# Substitutions in a nanobody against a Polaribacter T9SS sorting domain

The surface this nanobody covers is a pair of neighbouring strands and their adjoining loops on a Polaribacter protein containing a T9SS type A sorting domain. It offers a mix of charged, polar and aromatic side chains, along with backbone groups free to form hydrogen bonds. Nobody has measured binding here: the structures and outcomes all come from computational prediction.

Target sequence, possibly one domain of the protein: MSTYTNVYADNKNNQIVISKNNDVEINNIALFNILGKKVILWNIKEQKSDYQLDIYKQLPTGVYIVKVNTDKGNINKKVLIE

Starting nanobody: QVQLVESGGGLVQAGGSLRLSCAVSGRIDDTYAMGWFRQAPGKEREFVATIFWGRDNTLYADSVKGRFTISRDTAKNMVFLQMNSLKIEDTALYYCAVRNLNYAYYGNRPEGYDYWGQGTQVTVSS

In silico complex, binder last:
Amino acid sequence: MSTYTNVYADNKNNQIVISKNNDVEINNIALFNILGKKVILWNIKEQKSDYQLDIYKQLPTGVYIVKVNTDKGNINKKVLIE
Amino acid sequence: QVQLVESGGGLVQAGGSLRLSCAVSGRIDDTYAMGWFRQAPGKEREFVATIFWGRDNTLYADSVKGRFTISRDTAKNMVFLQMNSLKIEDTALYYCAVRNLNYAYYGNRPEGYDYWGQGTQVTVSS
């Protein structure tokens, strides 16, 4: 496997976790509610293989979309935030 | 710009308690988290505890869990570290620090924090 980007919710730590390999550069990450409204935008200071994204707003329990904007296009992942 | 001033350090016997305070000046809002770090002589600065400014989301280093409590008073622009059951190995210079939650980060490392206080010395004697 030469390229991957993994995205999931870590509800215990109130975070979104991202893992990737070196073939992908992340420009930013955004969290959308089911109505399509952007609720959080995270910026990147430097490229790493792993990121922790703090969910610093009080959000209703439900399904959200994580959009990872990369140099290879966007990755959209459904996550359950509790 | 954010400025941080720690106070409350001092000499205390092992098993004792101490409360550190950090006065925060400047613009700070719900997009920030506060942290406490410490540095013993000859060692690297290590994470102690963090709290979100906008909500009571906390995290502690394993070495201080159950003994230390971080808190904040947003009306007074203050952050606190209540230290109970102090041990000799807790002796260090304690720093208050602030990071921006609008950036992705990769752990509780000093490089992720944007503003720092001068530190306050805690010395635990036997």
């Amino acid at each position: 496997m030469s390229t991957y980007t993994n995205v999931y919710a870590d509800n215990k730590n109130n975070q979104i976790v991202i893992s990737k390999n070196n073939d992908v550069e992340i420009n930013n990450i955004a969290l959308f509610n089911i109505l399509g409204k952007k609720v959080i935008l995270w910026n990147i200071k430097e490229q790493k293989s792993d990121y922790q994204l703090d969910i610093y707003k009080q959000l209703p329990t439900g399904v959200y979309i994580v959009k990872v904007n990369t140099d290879k296009g966007n990755i959209n992942k459904k996550v359950l935030i509790e | 710009q954010v400025q941080l001033v720690e106070s409350g350090g001092g000499l205390v016997q092992a098993g004792g308690s101490l409360r550190l305070s950090c006065a925060v000046s400047g613009r700070i809002d719900d997009t920030y988290a506060m942290g406490w770090f410490r540095q013993a002589p000859g060692k690297e600065r290590e994470f102690v505890a963090t709290i979100f400014w906008g909500r009571d989301n906390t995290l502690y280093a394993d070495s201080v869990k159950g003994r230390f409590t971080i808190s904040r008073d947003t009306a007074k622009n203050m952050v606190f570290l209540q230290m109970n059951s102090l041990k000799i190995e807790d002796t260090a210079l304690y720093y208050c620090a602030v990071r921006n939650l609008n950036y992705a980060y990769y752990g509780n490392r000093p490089e992720g924090y944007d503003y720092w206080g001068q530190g306050t010395q805690v010395t635990v004697s036997s």

Numbering is sequential along each chain, with no antibody scheme applied. At the start, the binder's CDR3 forms backbone hydrogen bonds with target Asn43 and Gln52, and its Arg99 and Asp114 form salt bridges with target Asp54 and Lys45. All three CDRs touch target Tyr56. Each round alters the incumbent, the best design so far, and is judged against it.

## Round 1: L101I

The predicted effect of L101I in CDR3 is strongly negative. The binder's Leu101 packs against target Asp54 and Tyr56, whereas the isoleucine variant cannot be placed reliably on the target. Isoleucine is just as large but branches nearer the backbone, which suggests that shape matters here. Leucine stays.

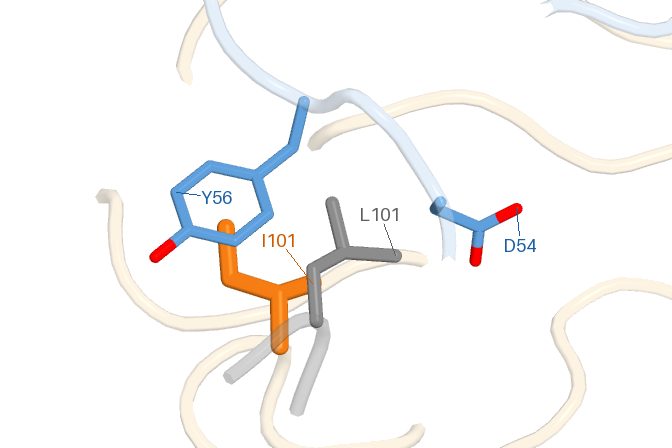
L101I beside target Asp54 and Tyr56, with the old side chain in gray, the new one in orange and target residues in blue. Dashes in these pictures mark polar contacts in a single prediction; only those that persist from model to model count as bonds in the text.

## Round 2: Y105H

Y105H, also in CDR3, is predicted to boost binding. Histidine keeps the tyrosine's backbone hydrogen bond and packing with target Gln52, and adds a hydrogen bond to target Asp54. Binder Asn57 also comes to rest against target Asn14. A compact ring that can donate a hydrogen bond plausibly suits the nearby carboxylate. This variant becomes the incumbent.

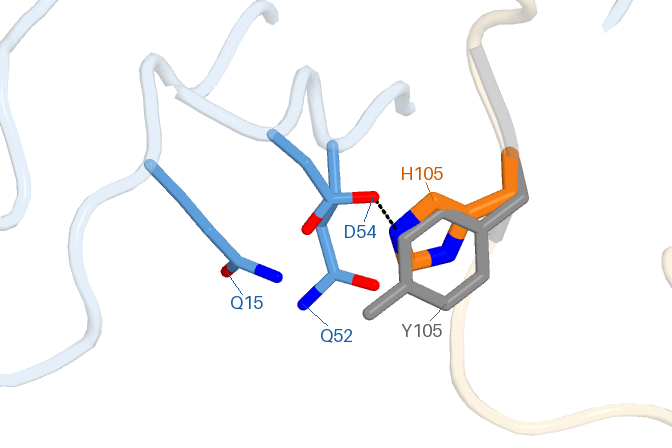
Y105H with target Gln15, Gln52 and Asp54.

## Round 3: L101K

With L101K, the nanobody is expected to be a much weaker binder. Leucine's packing on target Asp54 and Tyr56 gives way to a complex too uncertain to interpret. Lysine could in principle pair with the aspartate, but binder Arg99 already does, and a flexible charged chain is probably a poor replacement for leucine's nonpolar bulk. The substitution is dropped.

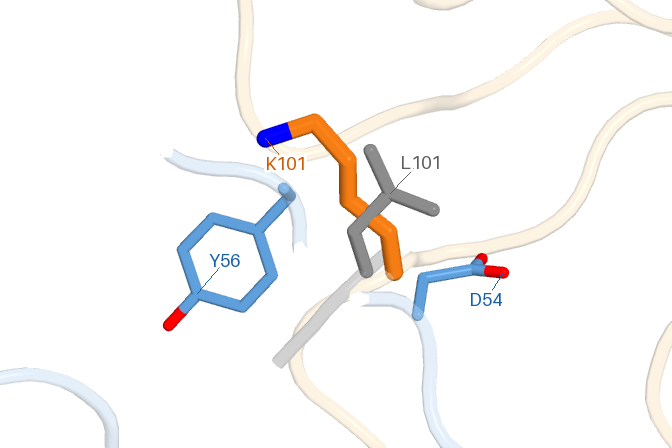
L101K with target Asp54 and Tyr56.

## Round 4: G107N

G107N in CDR3 leaves predicted binding about the same. Glycine and asparagine both hydrogen-bond to target Gln52 through their backbone, and the added side chain finds no partner on the target. The incumbent keeps its glycine.

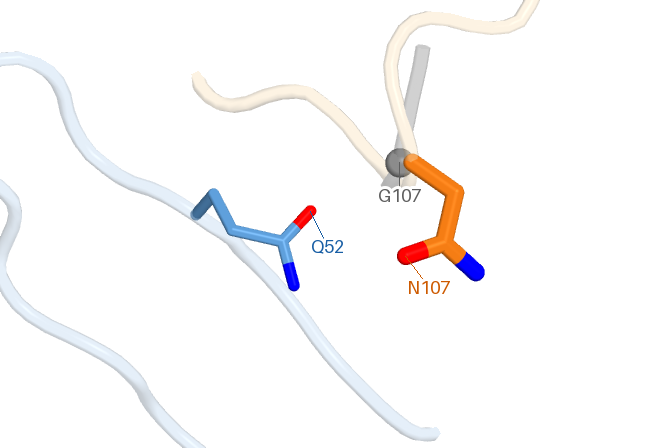
G107N with target Gln52.

## Round 5: R55Y and A104P

Together, R55Y in CDR2 and A104P in CDR3 are expected to enhance affinity. The binder's Arg55 hydrogen-bonds to the backbone of target Ile55 and Lys57 and packs on Tyr56. Tyrosine keeps the Ile55 bond, adds one to target Asn14, and lies across Tyr56, Lys57 and Gln58.

Proline, which has no backbone NH, gives up alanine's backbone hydrogen bond with target Asn43, but extends its packing from Tyr51 to Ile44 and Leu53. Meanwhile, binder Asn57 loses its hydrogen bond and packing with target Asn14, and binder His105 now packs on target Asp54 instead of hydrogen-bonding to it.

Broader packing may outweigh the lost bonds, though neither substitution can be credited alone. Both are carried forward.

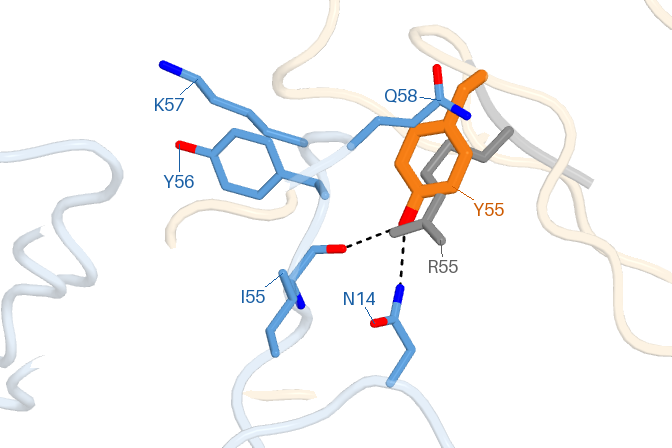
R55Y with target Asn14, Ile55, Tyr56, Lys57 and Gln58.

## Round 6: Y103F

The predicted effect of Y103F in CDR3 is essentially neutral. Phenylalanine packs against target Asn43 and Lys45 just as tyrosine does, so the hydroxyl appears dispensable. Tyrosine remains in the incumbent.

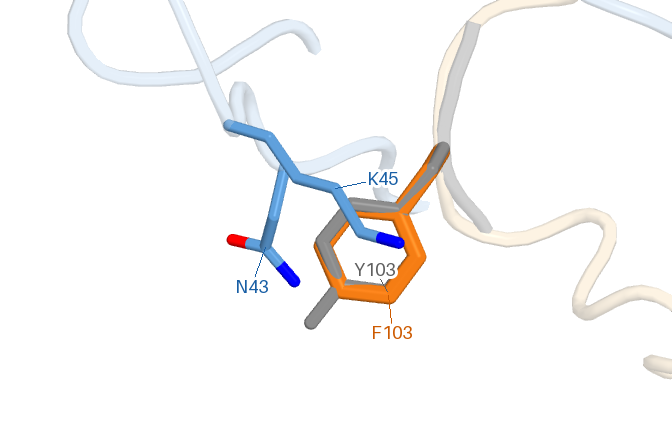
Y103F with target Asn43 and Lys45.

## Round 7: L101G

L101G is predicted to diminish binding sharply. The residue's backbone hydrogen bond to target Trp42 survives, but its packing on Asp54 and Tyr56 disappears, and neighbouring binder Asn102 stops packing on Tyr56 too. Binder Phe52 gains contact with target Asn14 and Ile55, and binder Asn57 with Asn14, apparently without making up the loss. Glycine probably leaves a gap and loosens the loop, and it is not kept.

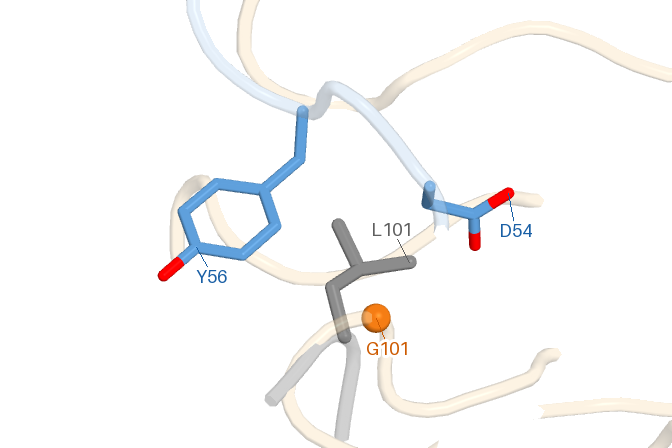
L101G with target Asp54 and Tyr56.

## Round 8: T31I

In CDR1, T31I is expected to reduce affinity greatly. The binder's Thr31 rests against target Tyr56, while the isoleucine variant has no dependable modelled position on the target. Extra bulk or the missing hydroxyl could be responsible, but the contacts cannot settle which. Threonine stays.

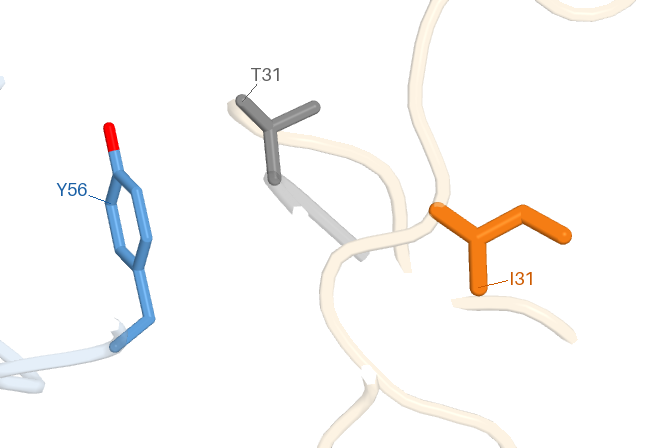
T31I beside target Tyr56, with the variant superimposed on the earlier design's pose.

## Round 9: Y103H

The Y103H variant is expected to be a weaker binder and is set aside. Histidine touches the same target residues as tyrosine, Asn43 and Lys45, so the contacts do not explain the drop. Since phenylalanine is tolerated, a larger, less polar ring may sit better against the lysine's hydrocarbon stem.

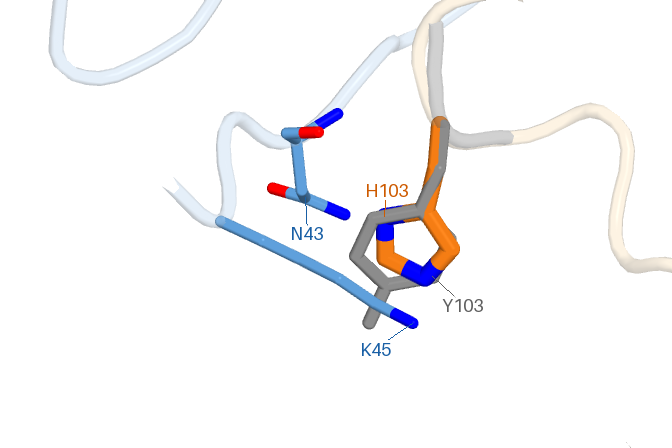
Y103H with target Asn43 and Lys45.

## Round 10: F52I and P104Y

Combining F52I in CDR2 with P104Y in CDR3 has a strongly negative predicted effect. In the incumbent, Phe52 packs on target Asp54 and Tyr56, and Pro104 on target Ile44, Tyr51 and Leu53. The variant yields no trustworthy arrangement of the two chains. Losing an aromatic face, crowding the proline's site, or both could account for this. Neither substitution is retained.

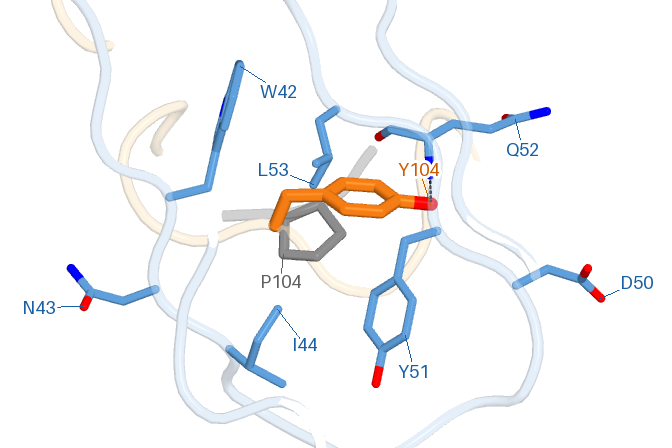
P104Y with target Trp42, Asn43, Ile44, Asp50, Tyr51, Gln52 and Leu53.

## Round 11: Y55F and N57H

The CDR2 pair Y55F and N57H makes little difference to predicted affinity. Phenylalanine still covers target Tyr56, Lys57 and Gln58, but lacks tyrosine's hydrogen bonds to Asn14 and the Ile55 backbone. Histidine packs against target Asn14, which the asparagine only grazes. Elsewhere, binder Tyr106 gains a hydrogen bond to the backbone of target Lys45, and binder His105 loses its packing on target Asp54. Either the hydroxyl contributes little or the gains and losses cancel. The incumbent stands.

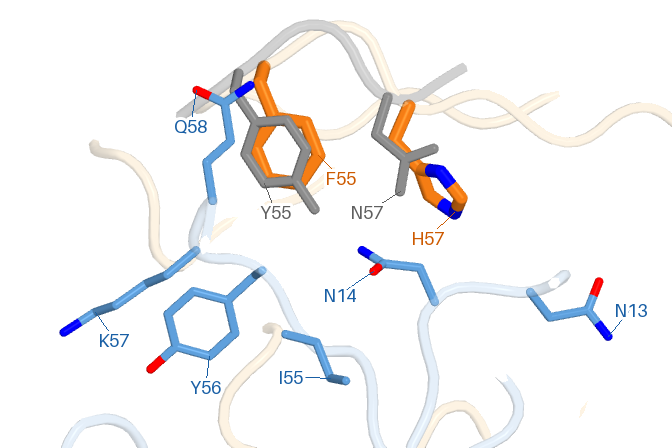
Y55F and N57H with target Asn13, Asn14, Ile55, Tyr56, Lys57 and Gln58.

## Round 12: Y106I

Predicted binding is roughly unchanged by Y106I in CDR3. Tyrosine packs against target Lys48 and isoleucine hardly reaches it, suggesting that this contact carries little weight. The substitution is not adopted.

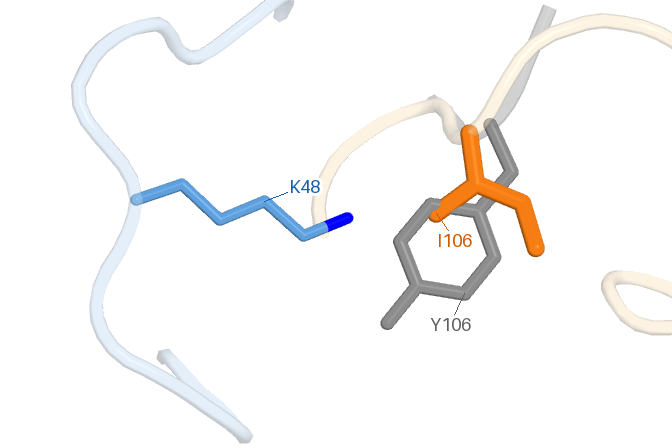
Y106I with target Lys48.

## Round 13: N102V

N102V in CDR3 is expected to enhance affinity. Valine preserves the backbone hydrogen bond with target Asn43 and the packing on Tyr56. It forfeits asparagine's hydrogen bond to Tyr56 but adds packing on target Trp42 and Asn43. A small nonpolar side chain seems better suited than an amide to a site flanked by two aromatics, and valine's preference for an extended backbone may help. This is the new incumbent.

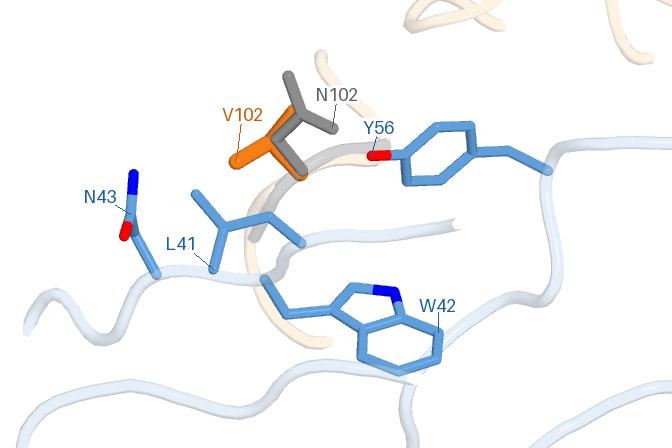
N102V with target Leu41, Trp42, Asn43 and Tyr56.

## Round 14: D30G and Y55S

D30G in CDR1 and Y55S in CDR2 are together predicted to diminish binding severely. The binder's Asp30 only brushes target Tyr56 and Lys57, and glycine just brushes Tyr56. Serine loses tyrosine's hydrogen bonds to target Asn14 and Ile55 and its packing across Tyr56, Lys57 and Gln58, leaving a faint contact with Gln58. The missing ring is the likelier cause, although glycine could also unsettle CDR1. Both are discarded.

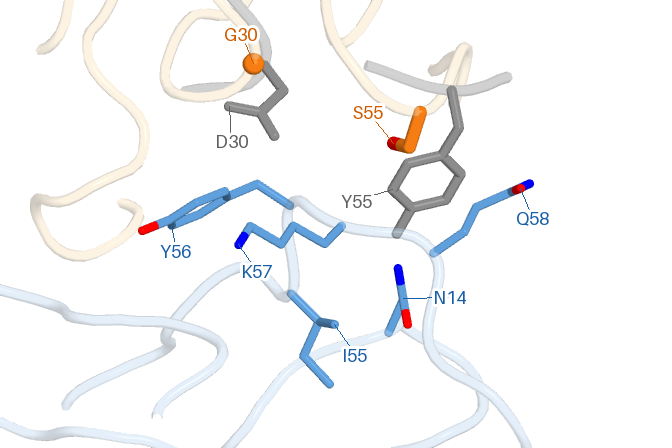
Y55S and D30G with target Asn14, Ile55, Tyr56, Lys57 and Gln58.

## Round 15: F52Q

F52Q is expected to make a far weaker binder. Glutamine still touches target Tyr56 but loses phenylalanine's packing on Asp54, and binder Thr31 also slips out of contact with Tyr56. The rigid ring may therefore help organize its neighbours as well as supplying contact itself. Phenylalanine stays.

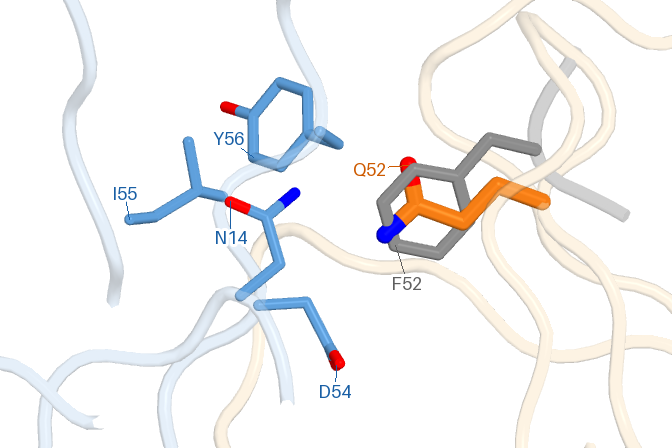
F52Q with target Asn14, Asp54, Ile55 and Tyr56.

## Round 16: F52V and Y103L

F52V with Y103L is expected to reduce affinity heavily. The pair removes the binder's rings from target Asp54 and Tyr56 and from target Asn43 and Lys45, and no credible complex emerges. The result fits a preference for aromatics at both positions, but cannot apportion the loss. The incumbent is unchanged.

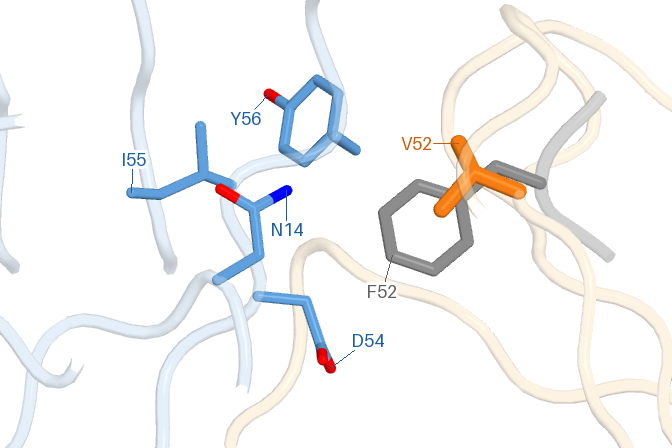
F52V with target Asn14, Asp54, Ile55 and Tyr56.

## What the target wants from a binder

The best design is that of round 13, carrying R55Y, N102V, A104P and Y105H. It has a confidently modelled interface and is expected to be a much stronger binder than the starting nanobody.

Its sequence: QVQLVESGGGLVQAGGSLRLSCAVSGRIDDTYAMGWFRQAPGKEREFVATIFWGYDNTLYADSVKGRFTISRDTAKNMVFLQMNSLKIEDTALYYCAVRNLVYPHYGNRPEGYDYWGQGTQVTVSS

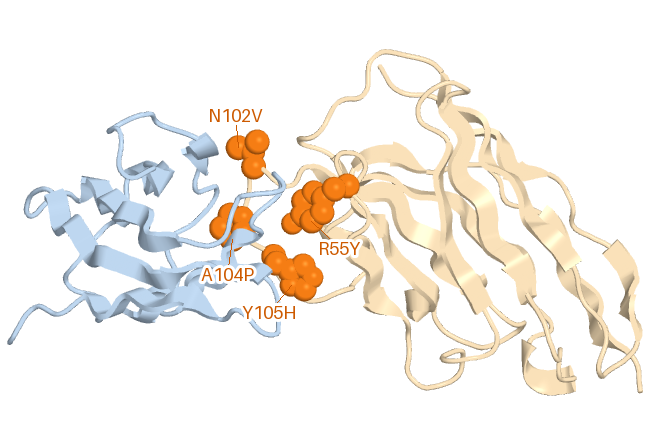
The final complex, with the target in pale blue, the binder in pale orange and side chains that differ from the start as orange spheres.

The predictions favor close packing around target Tyr56 and Asp54. On the binder, that means threonine at 31, phenylalanine at 52, leucine at 101 and a small nonpolar valine at 102, with an aromatic ring at 55 spanning target Tyr56 to Gln58. Binder Arg99 retains its salt bridge to Asp54, though its importance is untested.

Along the rest of CDR3, they favor tyrosine or phenylalanine at 103 against target Asn43 and Lys45, and histidine at 105 beside target Gln52 and Asp54. Proline at 104 fits against target Ile44, Tyr51 and Leu53, but its benefit is seen only together with R55Y. Backbone hydrogen bonds from binder positions 102 and 105 persist from the start, while 106 and 107 each tolerate the one replacement tried.

The predictions argue against replacing Leu101, even with its isomer, and against isoleucine at 31 or histidine at 103. They also disfavor removing the ring at 52 or, on less direct evidence, at 55. Around target Tyr56, nonpolar character alone seems insufficient: the side chain also needs a matching shape.